Nanobody replacements against a LytTR family transcriptional regulator

The target is a LytTR family transcriptional regulator from Plebeiobacterium sediminum: MLKIVSSNRQIEYPNLYREPVFISPSYRNGFLVNKKHKYFMLKVCDIAYFIFENKNTYAVSFDKTFYNMNKTLESIETELNPADFFRTSRNTIINKEAFDNFELYFNGKLVVKLQNNLSDNIVISRAKAAAFKCWLDK

The starting nanobody, numbered sequentially rather than by an antibody scheme: QVQLVESGGGLVQAEGSLRLSCLVSGDIDNDYAMGWYRQAPGKQREFVARITTTGFPNYADSVRGRFTISKDNSKKTLYLQMGSLQPEDTAVYYCRLFWEDSYWGQGTQVTVSS

Predicted starting complex, target first:
Amino acid sequence: MLKIVSSNRQIEYPNLYREPVFISPSYRNGFLVNKKHKYFMLKVCDIAYFIFENKNTYAVSFDKTFYNMNKTLESIETELNPADFFRTSRNTIINKEAFDNFELYFNGKLVVKLQNNLSDNIVISRAKAAAFKCWLDK
Amino acid sequence: QVQLVESGGGLVQAEGSLRLSCLVSGDIDNDYAMGWYRQAPGKQREFVARITTTGFPNYADSVRGRFTISKDNSKKTLYLQMGSLQPEDTAVYYCRLFWEDSYWGQGTQVTVSS
């Protein structure tokens, strides 16, 4: 199987005055996850959101399956393409492709709904509201 | 280099049906998700349907029950079977592929007359 580096990959070229930086970091494409004693490669494109709850971090697929990640949301966030994923709160990262709509909420907050009832509504703080709207509009 | 080519659009009467196809070409593996999106003039692009790498479909509420997404990995082709079409389904329909990066087709026009 041959993977081609396409124009959509983030590549910093050329950087003539900074050696040896000619290849930008690749964002993660998948996670090795565990479900019922079996291990799977969960592709990032199939992940609708990540959530921390009940002392565990989960990836939640578009098919609504929960996978325990054994990683923090902070660690996960650093590995994901920020054009595609946004840290909505301390407890949640969402995929732009899972977004359905948002409504204005009291005190400058937003209430975000994901497609297909993938999650409960997500509240975005006043402090993050502008960044979230900007991220959506990209 | 990956390319997506949509086909199957056209003019159809309300309550009619169309089947859209999206051919994936290029040197990629079969481990990708795909989707259909649409954009009517003066409106923002909206999600229509998605199929995961494992074949699980998701639909926008506005098309659930009327549209069916499917993928044939051996032919590298994504399909959208559209039934019970209404004038509000009129739009340019875009195929999207999620592999390492995101790729879009050029779109195919669907026009539903009353």
């Amino acid at each position: 199987m041959l993977k081609i580096v396409s124009s959509n990959r983030q590549i910093e070229y050329p950087n003539l005055y900074r050696e040896p930086v000619f290849i930008s970091p690749s964002y993660r494409n998948g996670f090795l996850v565990n479900k019922k004693h079996k291990y799977f490669m969960l592709k990032v494109c199939d992940i609708a959101y990540f959530i921390f709850e009940n002392k565990n971090t989960y990836a939640v697929s578009f098919d609504k399956t929960f996978y325990n990640m054994n990683k923090t949301l902070e660690s996960i966030e650093t590995e994901l393409n920020p054009a595609d994923f946004f840290r909505t709160s301390r407890n949640t990262i969402i995929n732009k492709e899972a977004f359905d709509n948002f409504e204005l909420y009291f005190n400058g907050k937003l209430v975000v709904k994901l497609q297909n009832n993938l999650s409960d509504n997500i509240v975005i703080s006043r402090a993050k509201a502008a960044a979230f709207k900007c991220w959506l509009d990209k | 280099q990956v390319q997506l080519v949509e086909s199957g659009g056209g003019l159809v009467q309300a309550e009619g049906s169309l089947r859209l196809s999206c051919l994936v070409s290029g040197d990629i593996d079969n481990d990708y998700a795909m989707g259909w999106y649409r954009q009517a003039p003066g409106k923002q692009r909206e999600f229509v349907a998605r199929i995961t790498t494992t074949g699980f479909p998701n639909y926008a509420d506005s098309v659930r029950g009327r549209f069916t997404i499917s993928k044939d990995n051996s032919k590298k082709t994504l399909y959208l079977q559209m039934g019970s079409l209404q004038p509000e389904d009129t739009a340019v329909y875009y195929c999207r592929l999620f592999w390492e990066d995101s790729y879009w087709g050029q779109g195919t026009q669907v026009t539903v007359s009353s």

All structures and changes in binding here come from computation, and none has been measured.

1. The starting nanobody has no reliable pose, so no contacts can be assigned to its CDR3. Is a variant changing aspartate 101 to asparagine and tyrosine 103 to leucine in that loop worth synthesizing for tighter binding? No, it is predicted to bind worse. Its placement is just as uncertain, so contacts offer no explanation, and the starting design remains the parent.

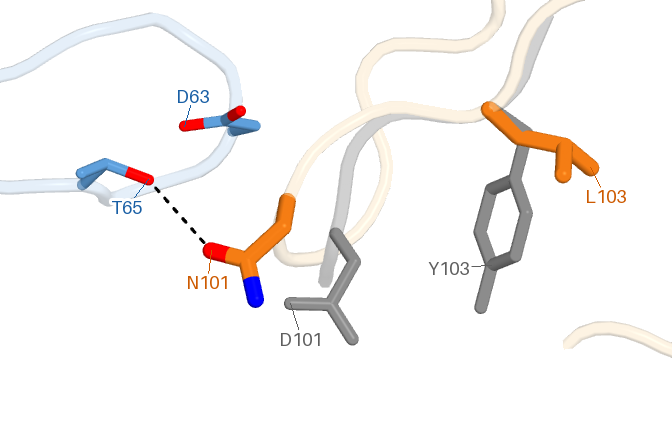
Aspartate 101 to asparagine and tyrosine 103 to leucine near target Asp63 and Thr65, with the old binder overlaid on the new pose, old side chains gray, new ones orange and target residues blue. Dashes in these pictures mark polar contacts in a single prediction; the description keeps to bonds found in a majority of the models.

2. Would changing arginine 50 to histidine and threonine 53 to lysine, both in CDR2 and neither with known contacts, hurt how the binder sticks? Yes, the pair is predicted to hurt. There is still no trustworthy pose to show why, and neither replacement is kept.

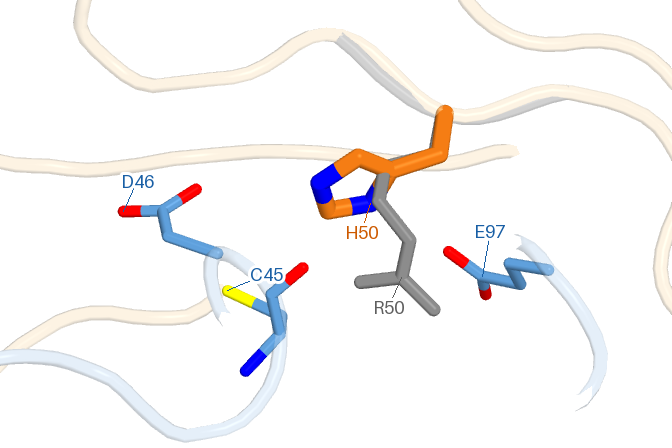
Arginine 50 to histidine near target Cys45, Asp46 and Glu97, with the old binder overlaid on the new pose.

3. Relative to the still unplaced parent, would tyrosine 59 to histidine in CDR2, with aspartate 101 to asparagine in CDR3, be expected to raise or lower binding? Raise it, most likely, and this becomes the parent. A pose now emerges in which His59 grazes target Asn116 and Asn101 makes no lasting contact. Such sparse contacts do not explain the gain, and neither replacement can take the credit alone.

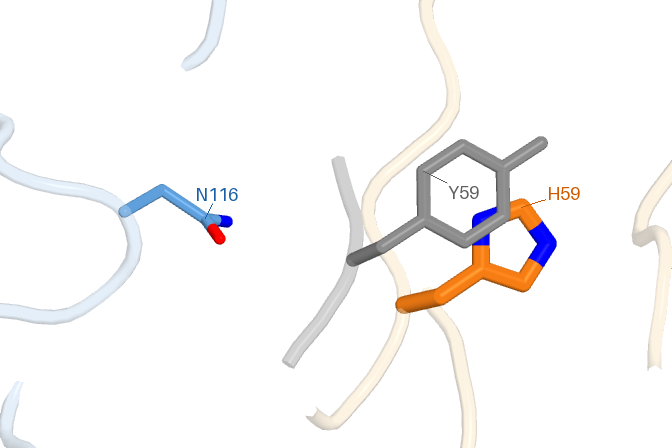
Tyrosine 59 to histidine beside target Asn116.

4. In CDR2, Arg50 rests against target Phe62 and Glu97, forms a salt bridge with Glu97, and hydrogen-bonds to that residue's backbone and to target Gln115. The binder's Phe56 lies against target Phe62 and Asp63. Would you keep or drop a variant with arginine 50 to proline and phenylalanine 56 to leucine? Drop it; predicted binding suffers badly, and the pose becomes uncertain. Proline has neither arginine's charge nor its hydrogen-bond donors, a plausible cause, though the leucine may contribute too.

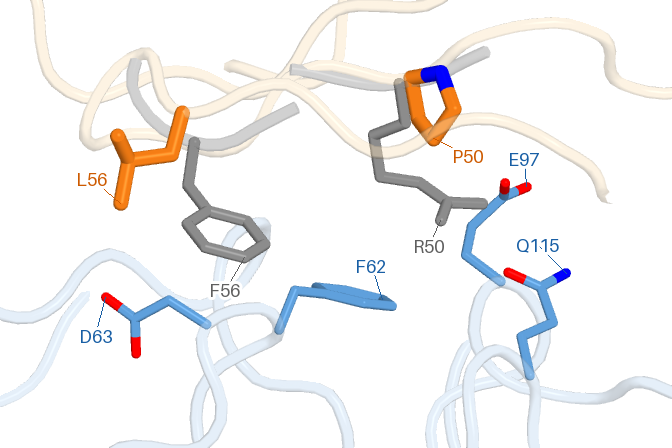
Arginine 50 to proline and phenylalanine 56 to leucine, overlaid on the parent's pose with target Phe62, Asp63, Glu97 and Gln115.

5. Asp31 in CDR1 sits against target Lys43. Could you say whether aspartate 31 to serine is a favourable change? Yes, it is predicted to be highly favourable, and the variant becomes the parent. Ser31 only brushes the lysine. The contacts do not account for this, since an acid beside a lysine would ordinarily seem helpful. The aspartate made no salt bridge, however, so a smaller, neutral residue may spare the cost of stripping water from a charge.

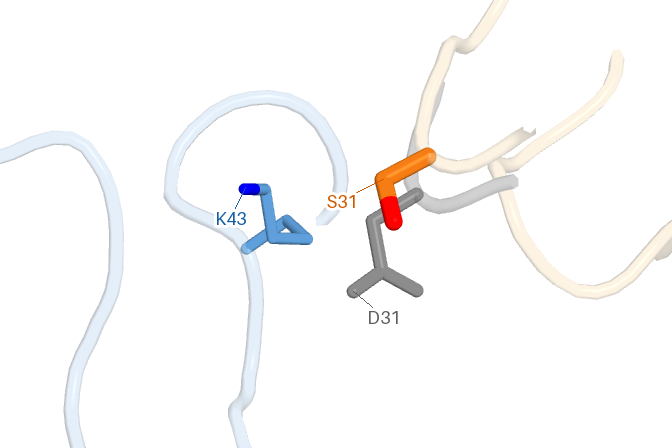
Aspartate 31 to serine beside target Lys43.

6. The backbone of His59 now hydrogen-bonds to target Asn116, while Glu100 in CDR3 grazes target Asn29. Would histidine 59 to tyrosine with glutamate 100 to aspartate bind better or worse than the parent? Worse, by prediction, so the parent stays. Tyr59 makes only glancing contact with Asn116, and Asp100 still grazes Asn29. The binder's Arg64 gains a hydrogen bond to Asn116, but this may not make up for the lost backbone bond.

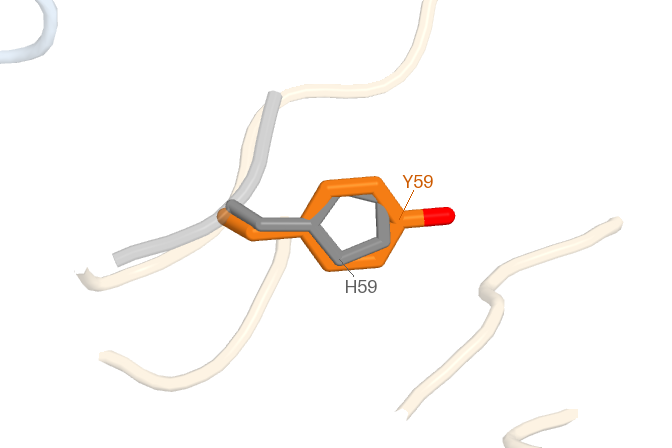
Histidine 59 to tyrosine, with no target residue near enough to be drawn.

7. Arg50 retains its links to target Phe62, Glu97 and Gln115, and Asn58 in CDR2 lightly touches target Phe62 and Asn116. Is a variant with arginine 50 to leucine and asparagine 58 to arginine worth making? No, it is expected to bind far worse and is set aside. No dependable pose remains. Leucine cannot pair with a glutamate, and an arginine at position 58 apparently does not stand in for the one removed.

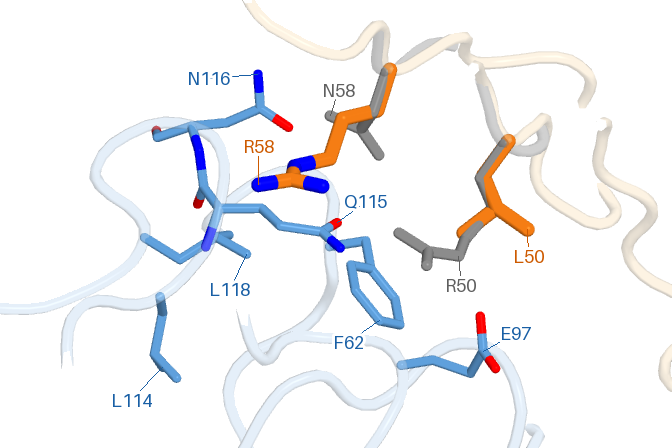
Arginine 50 to leucine and asparagine 58 to arginine, overlaid on the parent's pose near target Phe62, Glu97, Gln115 and Asn116.

8. Thr52 in CDR2 packs against target Asp46, while Ser102 in CDR3 has no steady partner. Would threonine 52 to leucine with serine 102 to threonine hurt binding? No, the pair is predicted to help, and both pass into the new parent. Leu52 keeps the Asp46 contact and also reaches target Phe62, while Thr102 stays clear of the target. Arg50 loses its packing against target Glu97 but keeps the salt bridge. A longer hydrophobic side chain meeting an aromatic ring is the likeliest benefit, although the leucine is not tested alone.

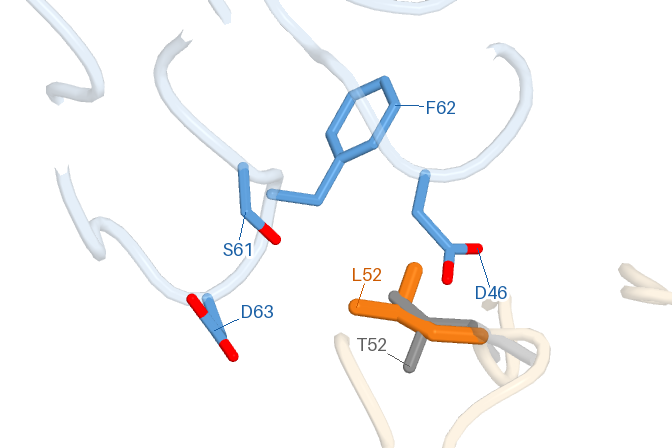
Threonine 52 to leucine among target Asp46, Ser61, Phe62 and Asp63.

9. Arg96 in CDR3 also forms a salt bridge with target Glu97. Would arginine 96 to tyrosine be expected to raise or lower binding? Lower it, most likely by a wide margin, so the arginine stays. The variant cannot be placed reliably. Tyrosine is bulky and uncharged, which suggests that Glu97 needs this positive partner even with Arg50 present.

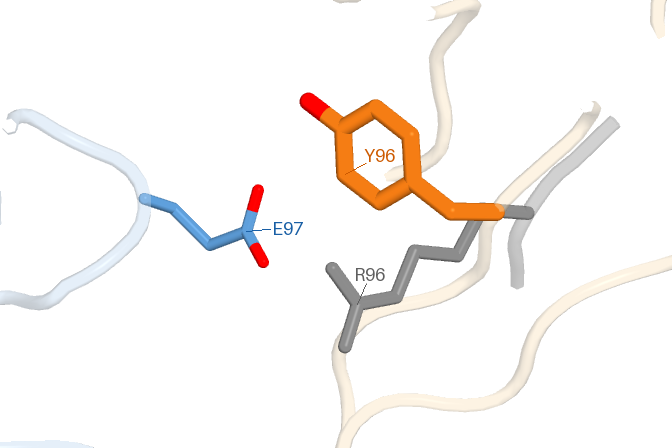
Arginine 96 to tyrosine beside target Glu97.

10. The binder's Asn58 just brushes target Phe62 and Asn116. Would you keep or drop asparagine 58 to serine? Drop it; modelled binding suffers. Ser58 still grazes Asn116 but no longer reaches Phe62. The shorter side chain may leave a small gap, though such faint contacts are a thin explanation.

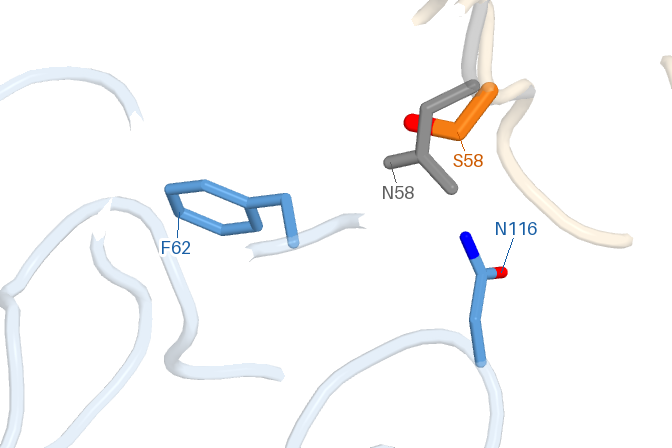
Asparagine 58 to serine near target Phe62 and Asn116.

11. In this parent, Phe56 packs against target Asp63. Is phenylalanine 56 to leucine, by itself, a favourable replacement? No, it is predicted to be very unfavourable and is not kept. Leu56 still lies against Asp63, so no lost partner explains the size of the drop. The flat phenyl ring may fit this surface, or support CDR2, in a way that a branched chain cannot.

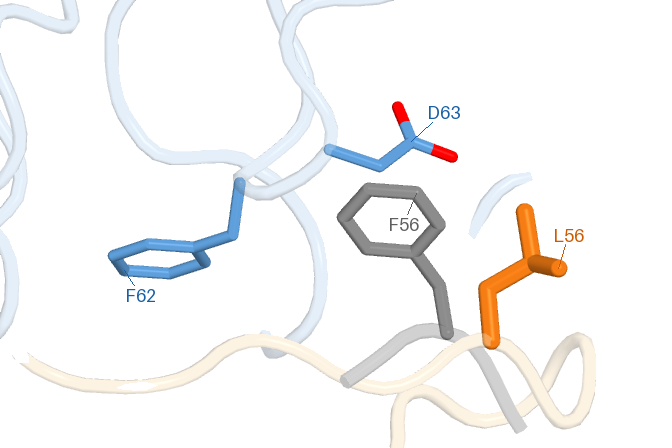
Phenylalanine 56 to leucine near target Phe62 and Asp63.

12. Thr53 nestles against target Lys43 and Asp46, hydrogen-bonding to Asp46 through both backbone and side chain, and Phe56 rests on target Asp63. Would threonine 53 to serine with phenylalanine 56 to tyrosine bind better or worse than the parent? Much worse, according to the prediction, and the parent stands. Both replacements look conservative, yet the pose is no longer credible. Serine lacks a methyl group that may steady the hydrogen bonding, and tyrosine adds a hydroxyl that may not fit. Either could be responsible.

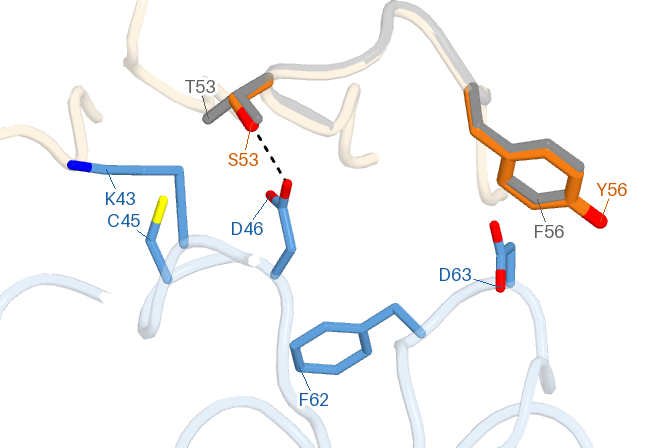
Threonine 53 to serine and phenylalanine 56 to tyrosine near target Lys43, Cys45, Asp46, Phe62 and Asp63.

13. Ala33 in CDR1 lightly touches target Cys45 and Asp46, as Asn58 does target Phe62 and Asn116. Is a variant with alanine 33 to isoleucine and asparagine 58 to threonine worth synthesizing? No, predicted binding is far weaker, and it is discarded. With no secure pose, the cause is conjecture. Isoleucine may crowd a space that suits alanine, and step 10 suggests that losing the asparagine has its own cost.

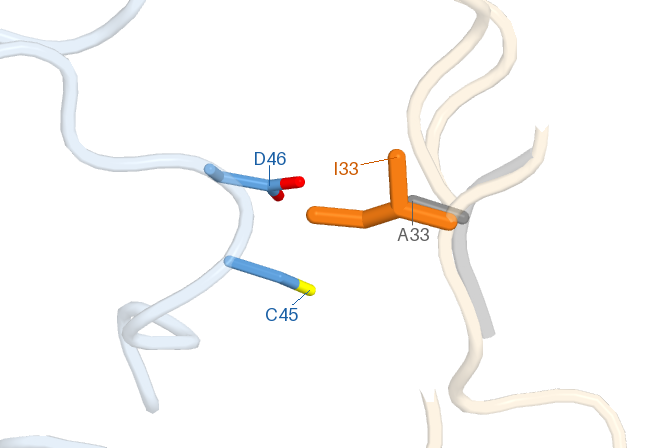
Alanine 33 to isoleucine, overlaid on the parent's pose with target Cys45 and Asp46.

14. Arg50 still lies against target Phe62 and makes its salt bridge and hydrogen bonds with target Glu97 and Gln115. Would arginine 50 to serine alone hurt binding? Yes, it is predicted to hurt severely, so it is rejected. The pose becomes unreliable. This step isolates the position and suggests a need for arginine's combined reach, charge and hydrogen bonding, which histidine, proline and leucine also lack.

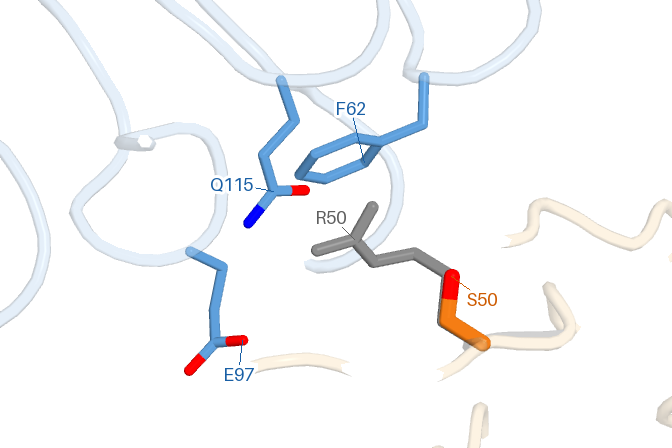
Arginine 50 to serine, overlaid on the parent's pose with target Phe62, Glu97 and Gln115.

15. Thr53 contacts target Lys43 and hydrogen-bonds to target Asp46, while the backbone of His59 bonds to target Asn116. Would threonine 53 to tyrosine with histidine 59 to leucine raise or lower expected binding? Lower it sharply, most likely, leaving the parent unchanged. The variant has no convincing pose. A large ring probably cannot reproduce threonine's close fit against Asp46, though the leucine may share the blame.

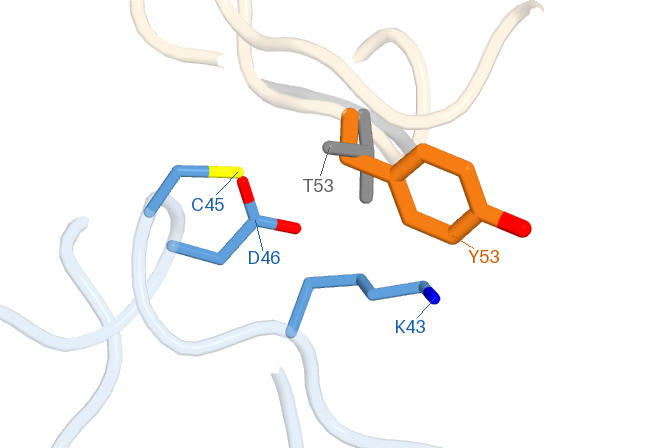
Threonine 53 to tyrosine near target Lys43, Cys45 and Asp46.

16. Phe56 lies against target Asp63, and Phe98 in CDR3 against target Cys45 and Glu97. Would you keep or drop phenylalanine 56 to isoleucine with phenylalanine 98 to tryptophan? Drop it; computed binding falls steeply. Both new residues retain the packing, Trp98 adds a hydrogen bond to Glu97, and Leu52 now reaches Asp63. However, Arg50 loses its salt bridge to Glu97. That loss may outweigh the additions, and step 11 already shows the predicted cost of giving up the ring at position 56.

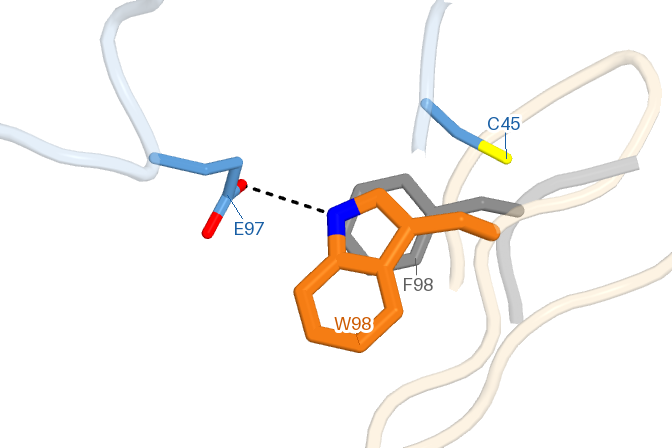
Phenylalanine 98 to tryptophan beside target Cys45 and Glu97.

The best design is the parent from step 8, which has a confident modelled interface and is predicted to bind far better than the start. It carries aspartate 31 to serine, threonine 52 to leucine, tyrosine 59 to histidine, aspartate 101 to asparagine and serine 102 to threonine.

Its sequence is: QVQLVESGGGLVQAEGSLRLSCLVSGDIDNSYAMGWYRQAPGKQREFVARILTTGFPNHADSVRGRFTISKDNSKKTLYLQMGSLQPEDTAVYYCRLFWENTYWGQGTQVTVSS

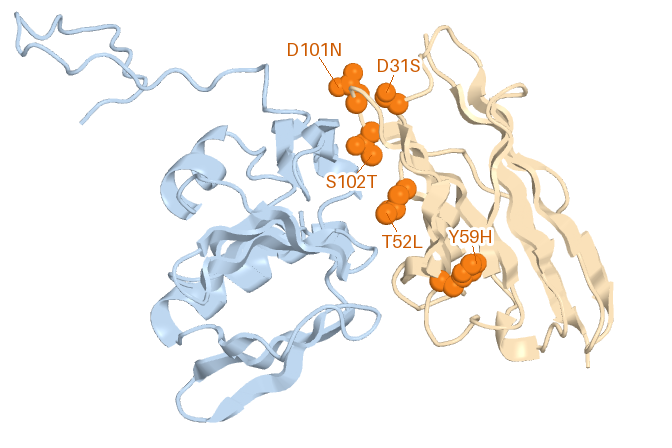
The final complex, with the target pale blue, the binder pale orange and side chains that differ from the start as orange spheres.

The predictions favor a binder that surrounds target Glu97 with arginines at positions 50 and 96, a hydrogen bond from framework Tyr37 and packing from Phe98, which also covers target Cys45. Arg50 further bonds to target Gln115, against which framework Phe47 rests. Along CDR2, they favor hydrophobic Leu52 against target Asp46 and Phe62, compact Thr53 hydrogen-bonding to Asp46, aromatic Phe56 against target Asp63, and His59 with its backbone bonded to target Asn116. At the edges, small, neutral Ser31 is preferred to aspartate, and Asn58 to serine.

The clearest things to avoid, by prediction, are removing either arginine and trading the ring at position 56 for a branched chain. Replacing Thr53 or enlarging Ala33 or Phe98 also looks risky, although those changes are only tried in pairs.